Scientist: The surface our minibinder covers on the hydrogenase maturation factor HypA takes in the target's C-terminal strand, its N-terminal helix and nearby loops.

The target, from a marine sediment metagenome, is: MHELPVTQEMFSLIMKYAEENNAKKINSVSLKIGSLSTIIPENVKFYFEILSKNTIAERAELIFEKEKSKAYCINCKEDFEIEDLDLVCKKCGKENVFIRPDIGFIIKSITID

The starting binder is: QRELEIPIGFASAEIVNALRRQNGLPPDDDNAPLYIYDEDDDYEIEFEPLPGGYYPAYYIRVRERRQ

The two are predicted to dock like this:
Amino acid sequence: MHELPVTQEMFSLIMKYAEENNAKKINSVSLKIGSLSTIIPENVKFYFEILSKNTIAERAELIFEKEKSKAYCINCKEDFEIEDLDLVCKKCGKENVFIRPDIGFIIKSITID
Amino acid sequence: QRELEIPIGFASAEIVNALRRQNGLPPDDDNAPLYIYDEDDDYEIEFEPLPGGYYPAYYIRVRERRQ
């Protein structure tokens, strides 16, 4: 199941940031899930519980925020919401667009002691 | 308690391949990075493969470039 590798990388990253900031405990992890992501929050929570056992991240609350993914139309110079990878501007019909960085699975922040 | 921002995202290979098509590049799933430069806003969006061979995940970073 592909959530395990993503959860492992997320865990390693939050542990690194927490350690660099001398954290004694990680209380919560704030995560954003864009509309294009296939990541299932319940699977992430399951793997995170296993990975975090006996660490400063044990029992940290995972807070998931679902967001509409966005793309930017270069021709219209404006953002629009996307729900699939048919990246065509809904206003002008052109394909000269790029995806904004927050459209996938995003670590926003952690809270620490 | 305090909050630490970690502004790093993950993208699937499907998303990155869609961006390659939009930029006239063939789809490439062999851990190749993708960089998109926005001249109007002078920033670059990096899509770099996760280390250790995790596929299809990529890092997403936005870097501001000096003009």

How do they meet?

Colleague: The binder's N-terminal stretch pairs with that strand through backbone hydrogen bonds, while its helix lies against target L85 and I99. All the structures and binding effects here are computed, not measured. Each step mutates the current lead and is compared with it.

Scientist: What does Q1F do at the binder's N-terminus?

Colleague: Predicted affinity is about the same, so Q1 stays. Glutamine hydrogen-bonds to target N27 and touches T111, whereas phenylalanine rests against N27 and D113. That hydrogen bond seems replaceable.

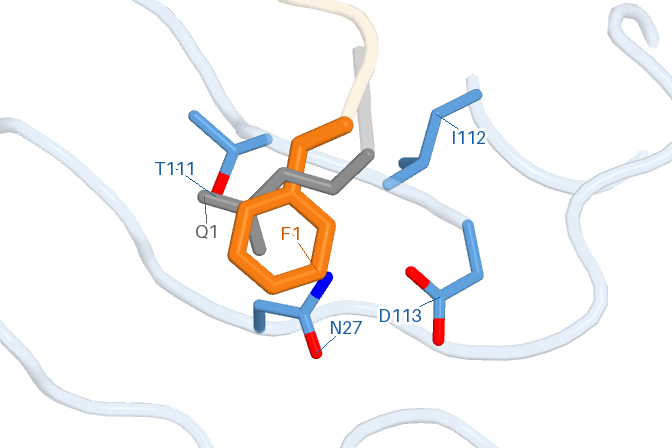
Q1F near target N27, T111 and D113, with the old side chain gray, the new one orange and target residues blue. The close-ups each come from a single predicted structure, whose polar contacts are dashed; the text follows the consensus of the predictions, so the two can differ.

Scientist: And Q1M/G9F/F10H, which also alters the binder's second strand?

Colleague: It ranks lower and is dropped. The binder can't be placed reliably, so its new contacts are unknown. Previously, F10 lay against target E9, F105 and I107. A more polar ring there, or crowding from replacing G9, could be responsible.

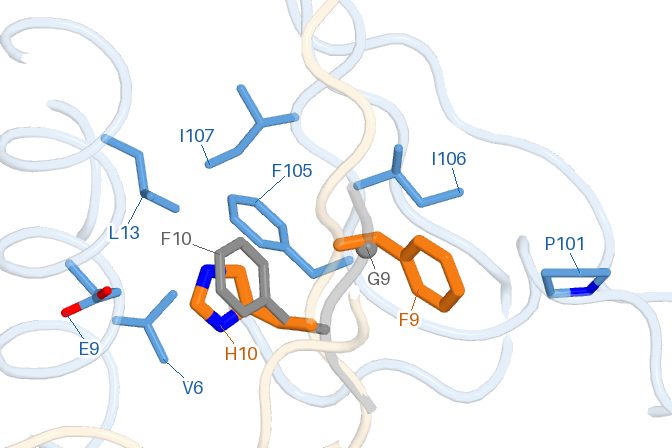
F10H and G9F near target E9, F105, I106 and I107.

Scientist: How does L50K, in a binder loop, fare?

Colleague: Predicted affinity rises, and this becomes the current lead. Leucine only touches target E9, while lysine keeps that contact and adds a salt bridge, so complementing the acid probably helps. Contacts also shift elsewhere: binder Q22 gains a hydrogen bond to the target's I99 backbone, while binder I60 and V62 leave target P101.

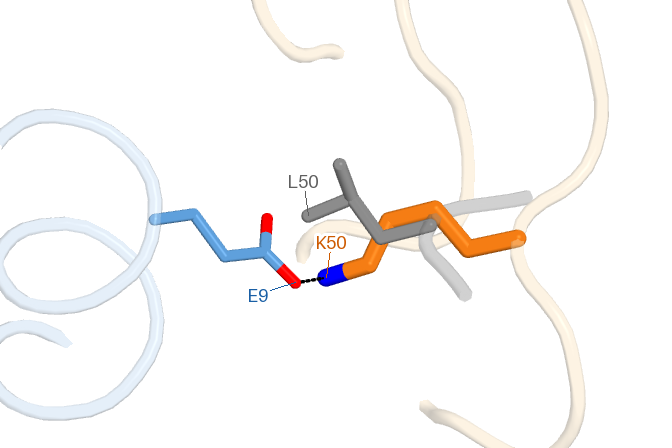
L50K beside target E9.

Scientist: What about L4I/I8E/I36V, spread over three strands?

Colleague: It outperforms the current lead in silico, and all three mutations carry forward. Binder I4 trades target Y17 for I112, and V36 settles against target P101. Binder E8 keeps isoleucine's contacts with target L13 and Y17 and adds a hydrogen bond to Y17, as suits a side chain with a nonpolar stem and a polar tip. No mutation can be credited alone.

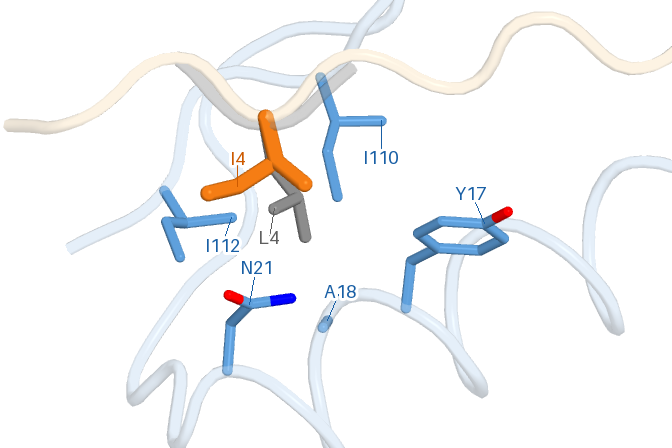
L4I among target Y17, N21, I110 and I112.

Scientist: What happens with P7L, in the second strand?

Colleague: The predicted effect is positive, so L7 is kept. Proline only grazes target I107 and K108, whereas leucine makes backbone hydrogen bonds with them. Proline lacks an amide hydrogen and restricts the backbone, so the gain may reflect better strand pairing more than the leucine side chain.

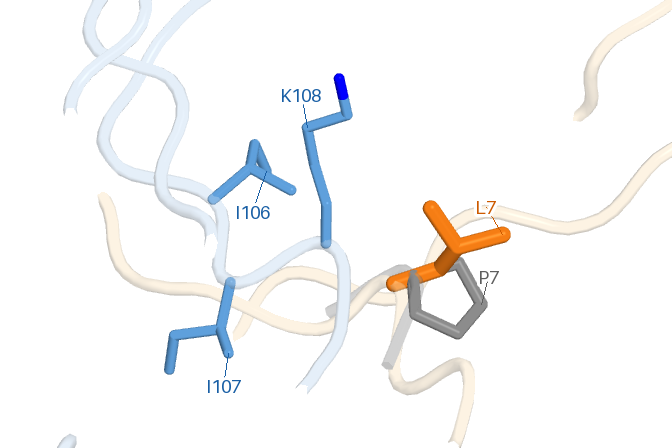
P7L alongside target I106, I107 and K108.

Scientist: And I60V, in the fifth strand?

Colleague: The ranking hardly moves, and I60 stays. Both side chains reach target I106, so isoleucine's extra carbon appears to add little.

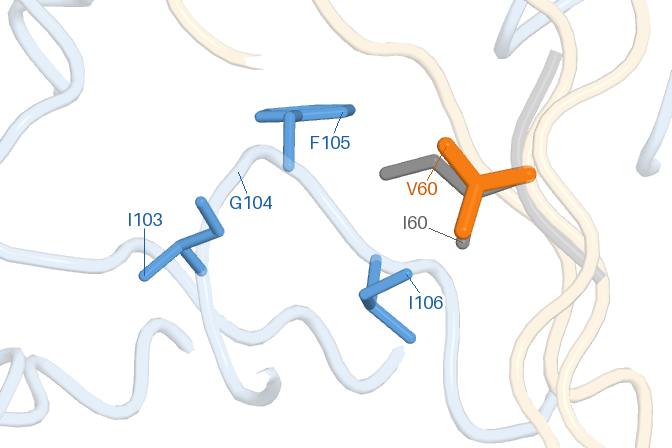
I60V near target I103, F105 and I106.

Scientist: How about E8I/F10T/A18L, in the second strand and the helix?

Colleague: Predicted affinity falls, and the set is discarded. Binder T10 keeps the backbone bond to target F105 but loses the ring's contacts with E9, M10, F105 and I107. Binder I8 cannot hydrogen-bond to target Y17, and position 18 moves from target L85 to L87 and I99. Losing the large ring is a plausible cause, though it isn't isolated.

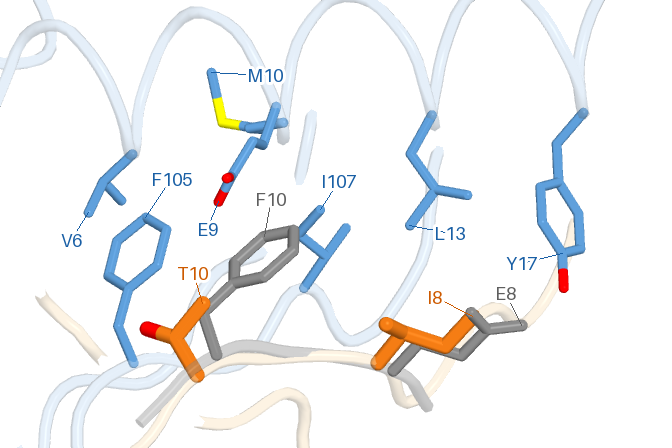
F10T and E8I with target E9, M10, Y17 and F105.

Scientist: What comes of I6L/Q22M/Y55T, in the helix and two loops?

Colleague: It underperforms in silico, leaving the current lead in place. Binder L6 retains isoleucine's contacts. However, M22 gives up the hydrogen bond to the target's I99 backbone, and T55 only skims target P5, where tyrosine covered H2, P5 and V6. Those losses look the likelier explanation.

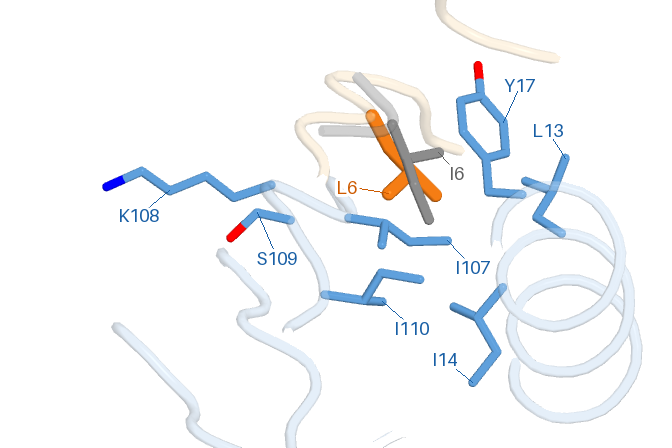
I6L among target L13, Y17, I107 and I110.

Scientist: And R2M/I4V/E8R, along the first two strands?

Colleague: Predicted affinity holds level, and none is adopted. Binder M2 loses a hydrogen bond to the target's N21 backbone, V4 keeps the same neighbours, and R8 loses target Y17. Strand pairing survives at each position, which may explain the tolerance. It also suggests that the bond to Y17 isn't essential.

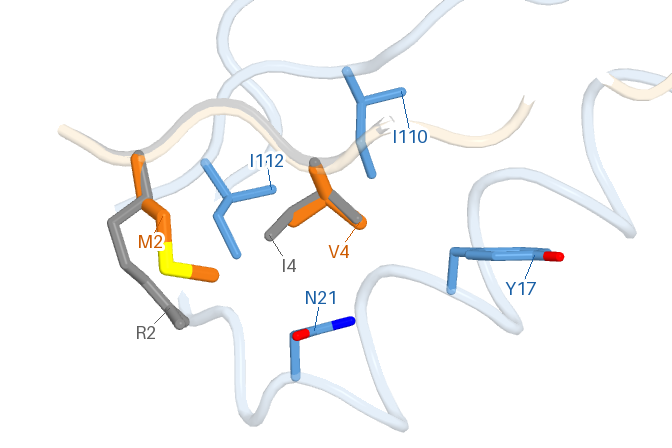
I4V and R2M near target N21, I110 and I112.

Scientist: What does F47Y do in the fourth strand?

Colleague: It ranks about the same, so the current lead stands. Phenylalanine scarcely reaches target I103, while tyrosine hydrogen-bonds to the D102 backbone. Binder F10 meanwhile loses target I107. A new hydrogen bond need not pay, perhaps because its partners must give up water.

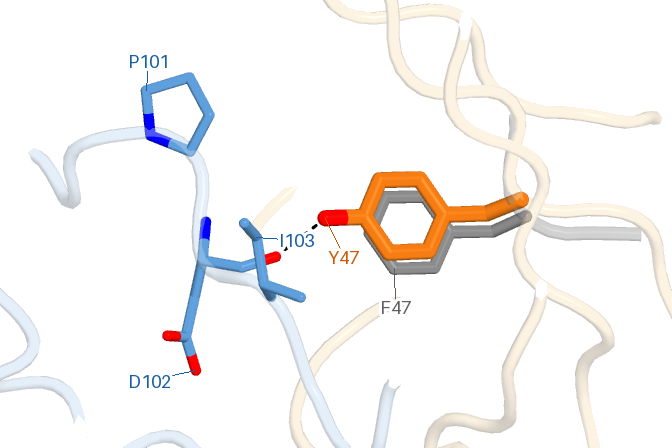
F47Y beside target P101, D102 and I103.

Scientist: Where does E8I/Q22R/I60R land?

Colleague: Predicted affinity is far lower, and it is rejected. Binder I8 loses the hydrogen bond to target Y17. In the helix, R22 leaves target F98 and I99 for L87, V97 and the E95 backbone, while binder R60 loses target I106. Arginine may suit these largely nonpolar sites poorly, but the effects can't be separated.

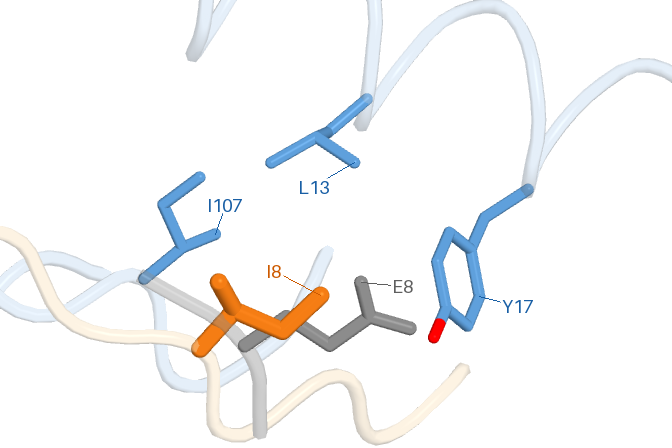
E8I with target L13, Y17 and I107.

Scientist: And I6K/D38R/F47S, in a loop and the third and fourth strands?

Colleague: This ranks far lower and is also dropped. Binder K6 forms a salt bridge with target E20 and still touches Y17, but abandons the hydrophobic L13, I107 and I110. Binder R38 meets target F98 while bringing positive charge near R100, and S47 has no lasting contact. Lost burial and charge repulsion could both outweigh the salt bridge.

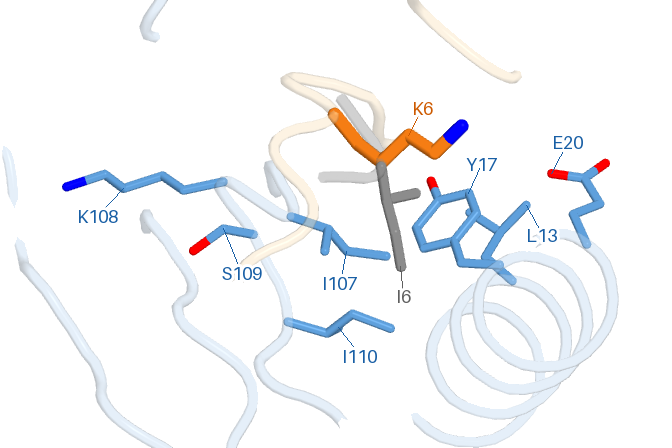
I6K near target L13, Y17, E20 and I107.

Scientist: What about I6M alone?

Colleague: The predicted effect is neutral, so I6 remains. Methionine covers the same target residues, L13, Y17, I107 and I110, and also reaches I14. The patch seems to accept a flexible hydrophobic chain as readily as a branched one.

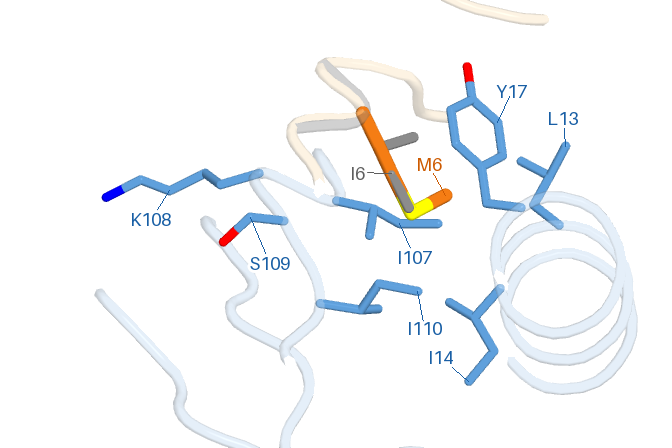
I6M among target L13, I14, Y17 and I110.

Scientist: How does E8I/I45Y/I60E compare?

Colleague: Predicted affinity is lower, and nothing carries forward. Binder Y45, in the fourth strand, adds target I103 to its contact with P101. But I8 lacks the hydrogen bond to target Y17, and E60 loses target I106. Both charged replacements at position 60 lose that contact, though each comes with E8I, so the blame is uncertain.

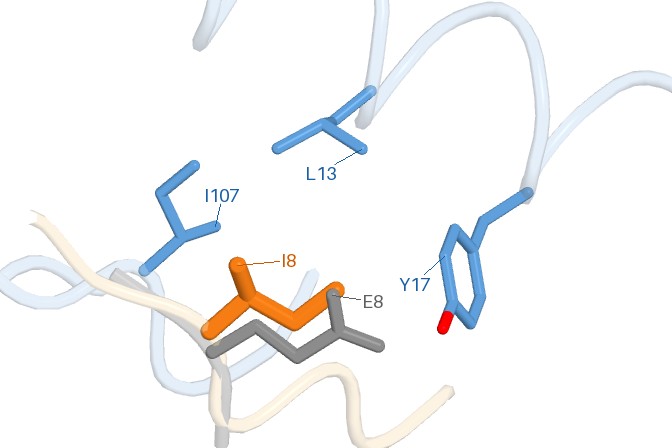
E8I beside target L13, Y17 and I107.

Scientist: And I6V, a smaller side chain in that loop position?

Colleague: It performs much like the current lead in silico and isn't kept. Valine holds target L13, Y17 and I107, and exchanges I110 for S109. Apparently it still covers enough of the patch.

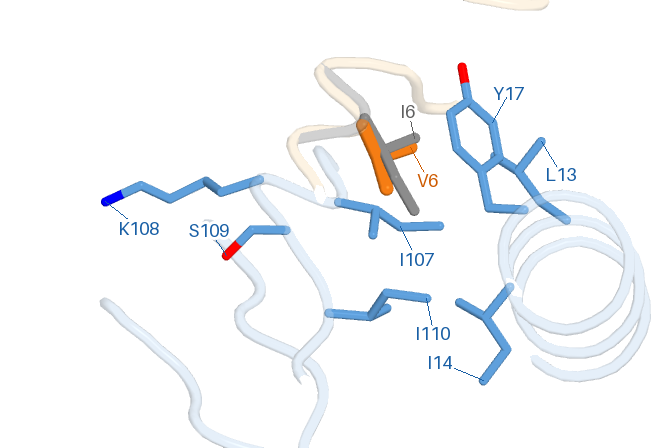
I6V among target L13, Y17, I107 and S109.

Scientist: What follows from Q1H/E5D/Y55I?

Colleague: The predicted effect is negative, so the set is left behind. Binder position 1 switches its hydrogen bond from target N27 to D113, and position 5, in the first strand, has only glancing contact either way. Binder I55 keeps target H2 but loses P5 and V6, and its neighbour P56 also loses target P5. As with Y55T, uncovering the start of the target helix may be the cost.

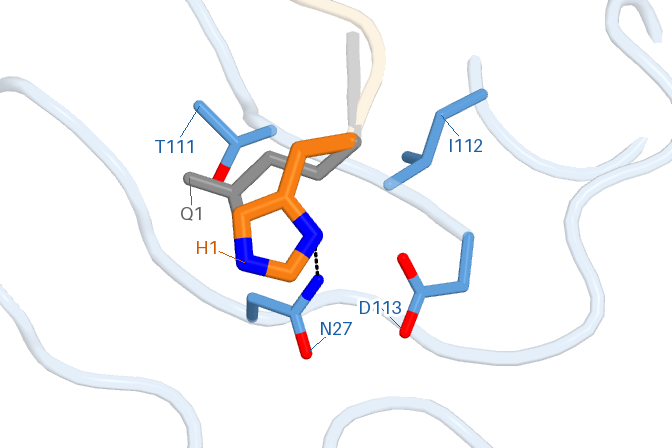
Q1H near target N27, T111 and D113.

Scientist: How about D40E/Y43E/F47Y, in the fourth strand and the loop before it?

Colleague: Predicted affinity is higher, making this the current lead. Binder Y47 again bonds to the target's D102 backbone, but that mutation alone was neutral. Binder E40 just brushes target K70, position 43 has no stable contact before or after, and binder D41 now sits near the like-charged target E67. The contacts don't explain this gain.

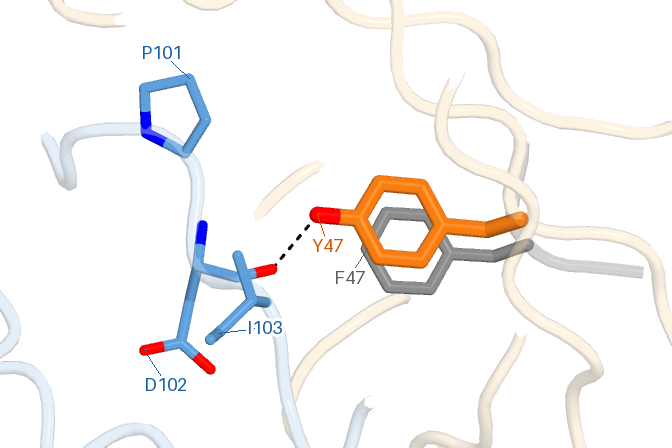
F47Y with target P101, D102 and I103.

Scientist: What does G52L do in its loop?

Colleague: Predicted affinity falls, so G52 stays. Glycine has no persistent contact, while leucine reaches target P5, V6 and E9. However, binder Y55 and P56 lose target P5, and F10 loses target M10. Leucine may displace better-placed neighbours, or the loop may need glycine's flexibility.

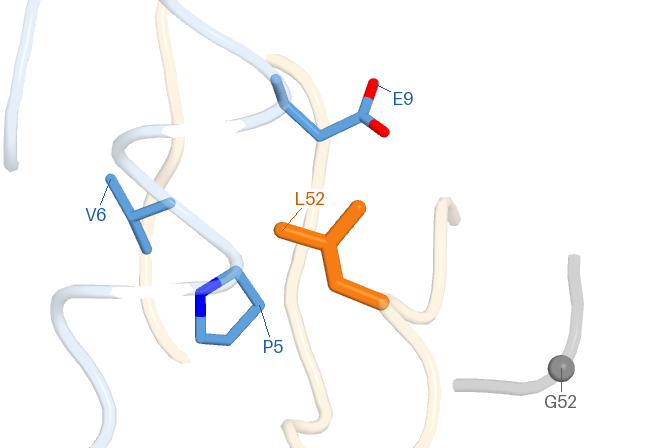
G52L near target P5, V6 and E9, with the old binder laid onto the new pose.

Scientist: Which design comes out best overall?

Colleague: The one carrying L4I/P7L/I8E/I36V/D40E/Y43E/F47Y/L50K. It ranks far higher than the start, and its interface is predicted with confidence.

Its sequence is: QREIEILEGFASAEIVNALRRQNGLPPDDDNAPLYVYDEEDDEEIEYEPKPGGYYPAYYIRVRERRQ

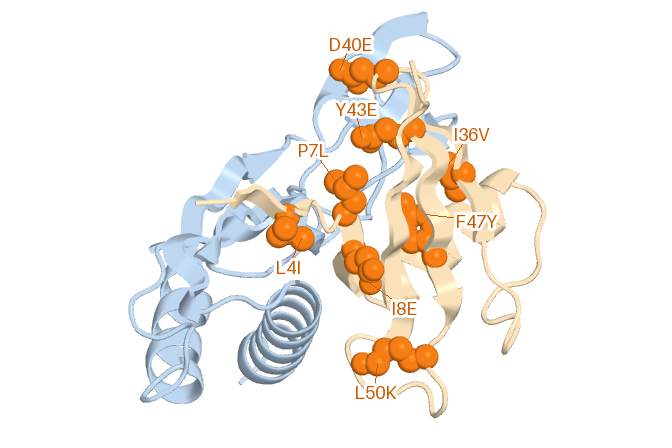
The final complex, with the target pale blue, the binder pale orange and side chains that differ from the start as orange spheres.

Scientist: So what does this target want from a binder?

Colleague: The predictions favor backbone pairing from binder positions 2 to 10 along target F105 to I112, with leucine preferred to proline at 7. Hydrophobic side chains at 4 and 6 cover the surface between that strand and the target helix, and isoleucine, methionine and valine all serve at 6. Lysine at 50, opposite target E9, has the support of a single mutation.

Less certainly, since these positions change only in groups, they favor phenylalanine at 10 and tyrosine at 55 against the target helix, and glutamine at 22 to bond with the target's I99 backbone. Glutamate at 8 suits target Y17, though arginine is tolerated in one combination. At 60, either isoleucine or valine fits against target I106.

They argue against leucine at 52 and, with the same caution about groups, against charges at 6 and 60, arginine at 22 or near target R100, and smaller side chains at 10 and 55. An added contact tends not to raise predicted affinity when it comes at the expense of existing hydrophobic packing.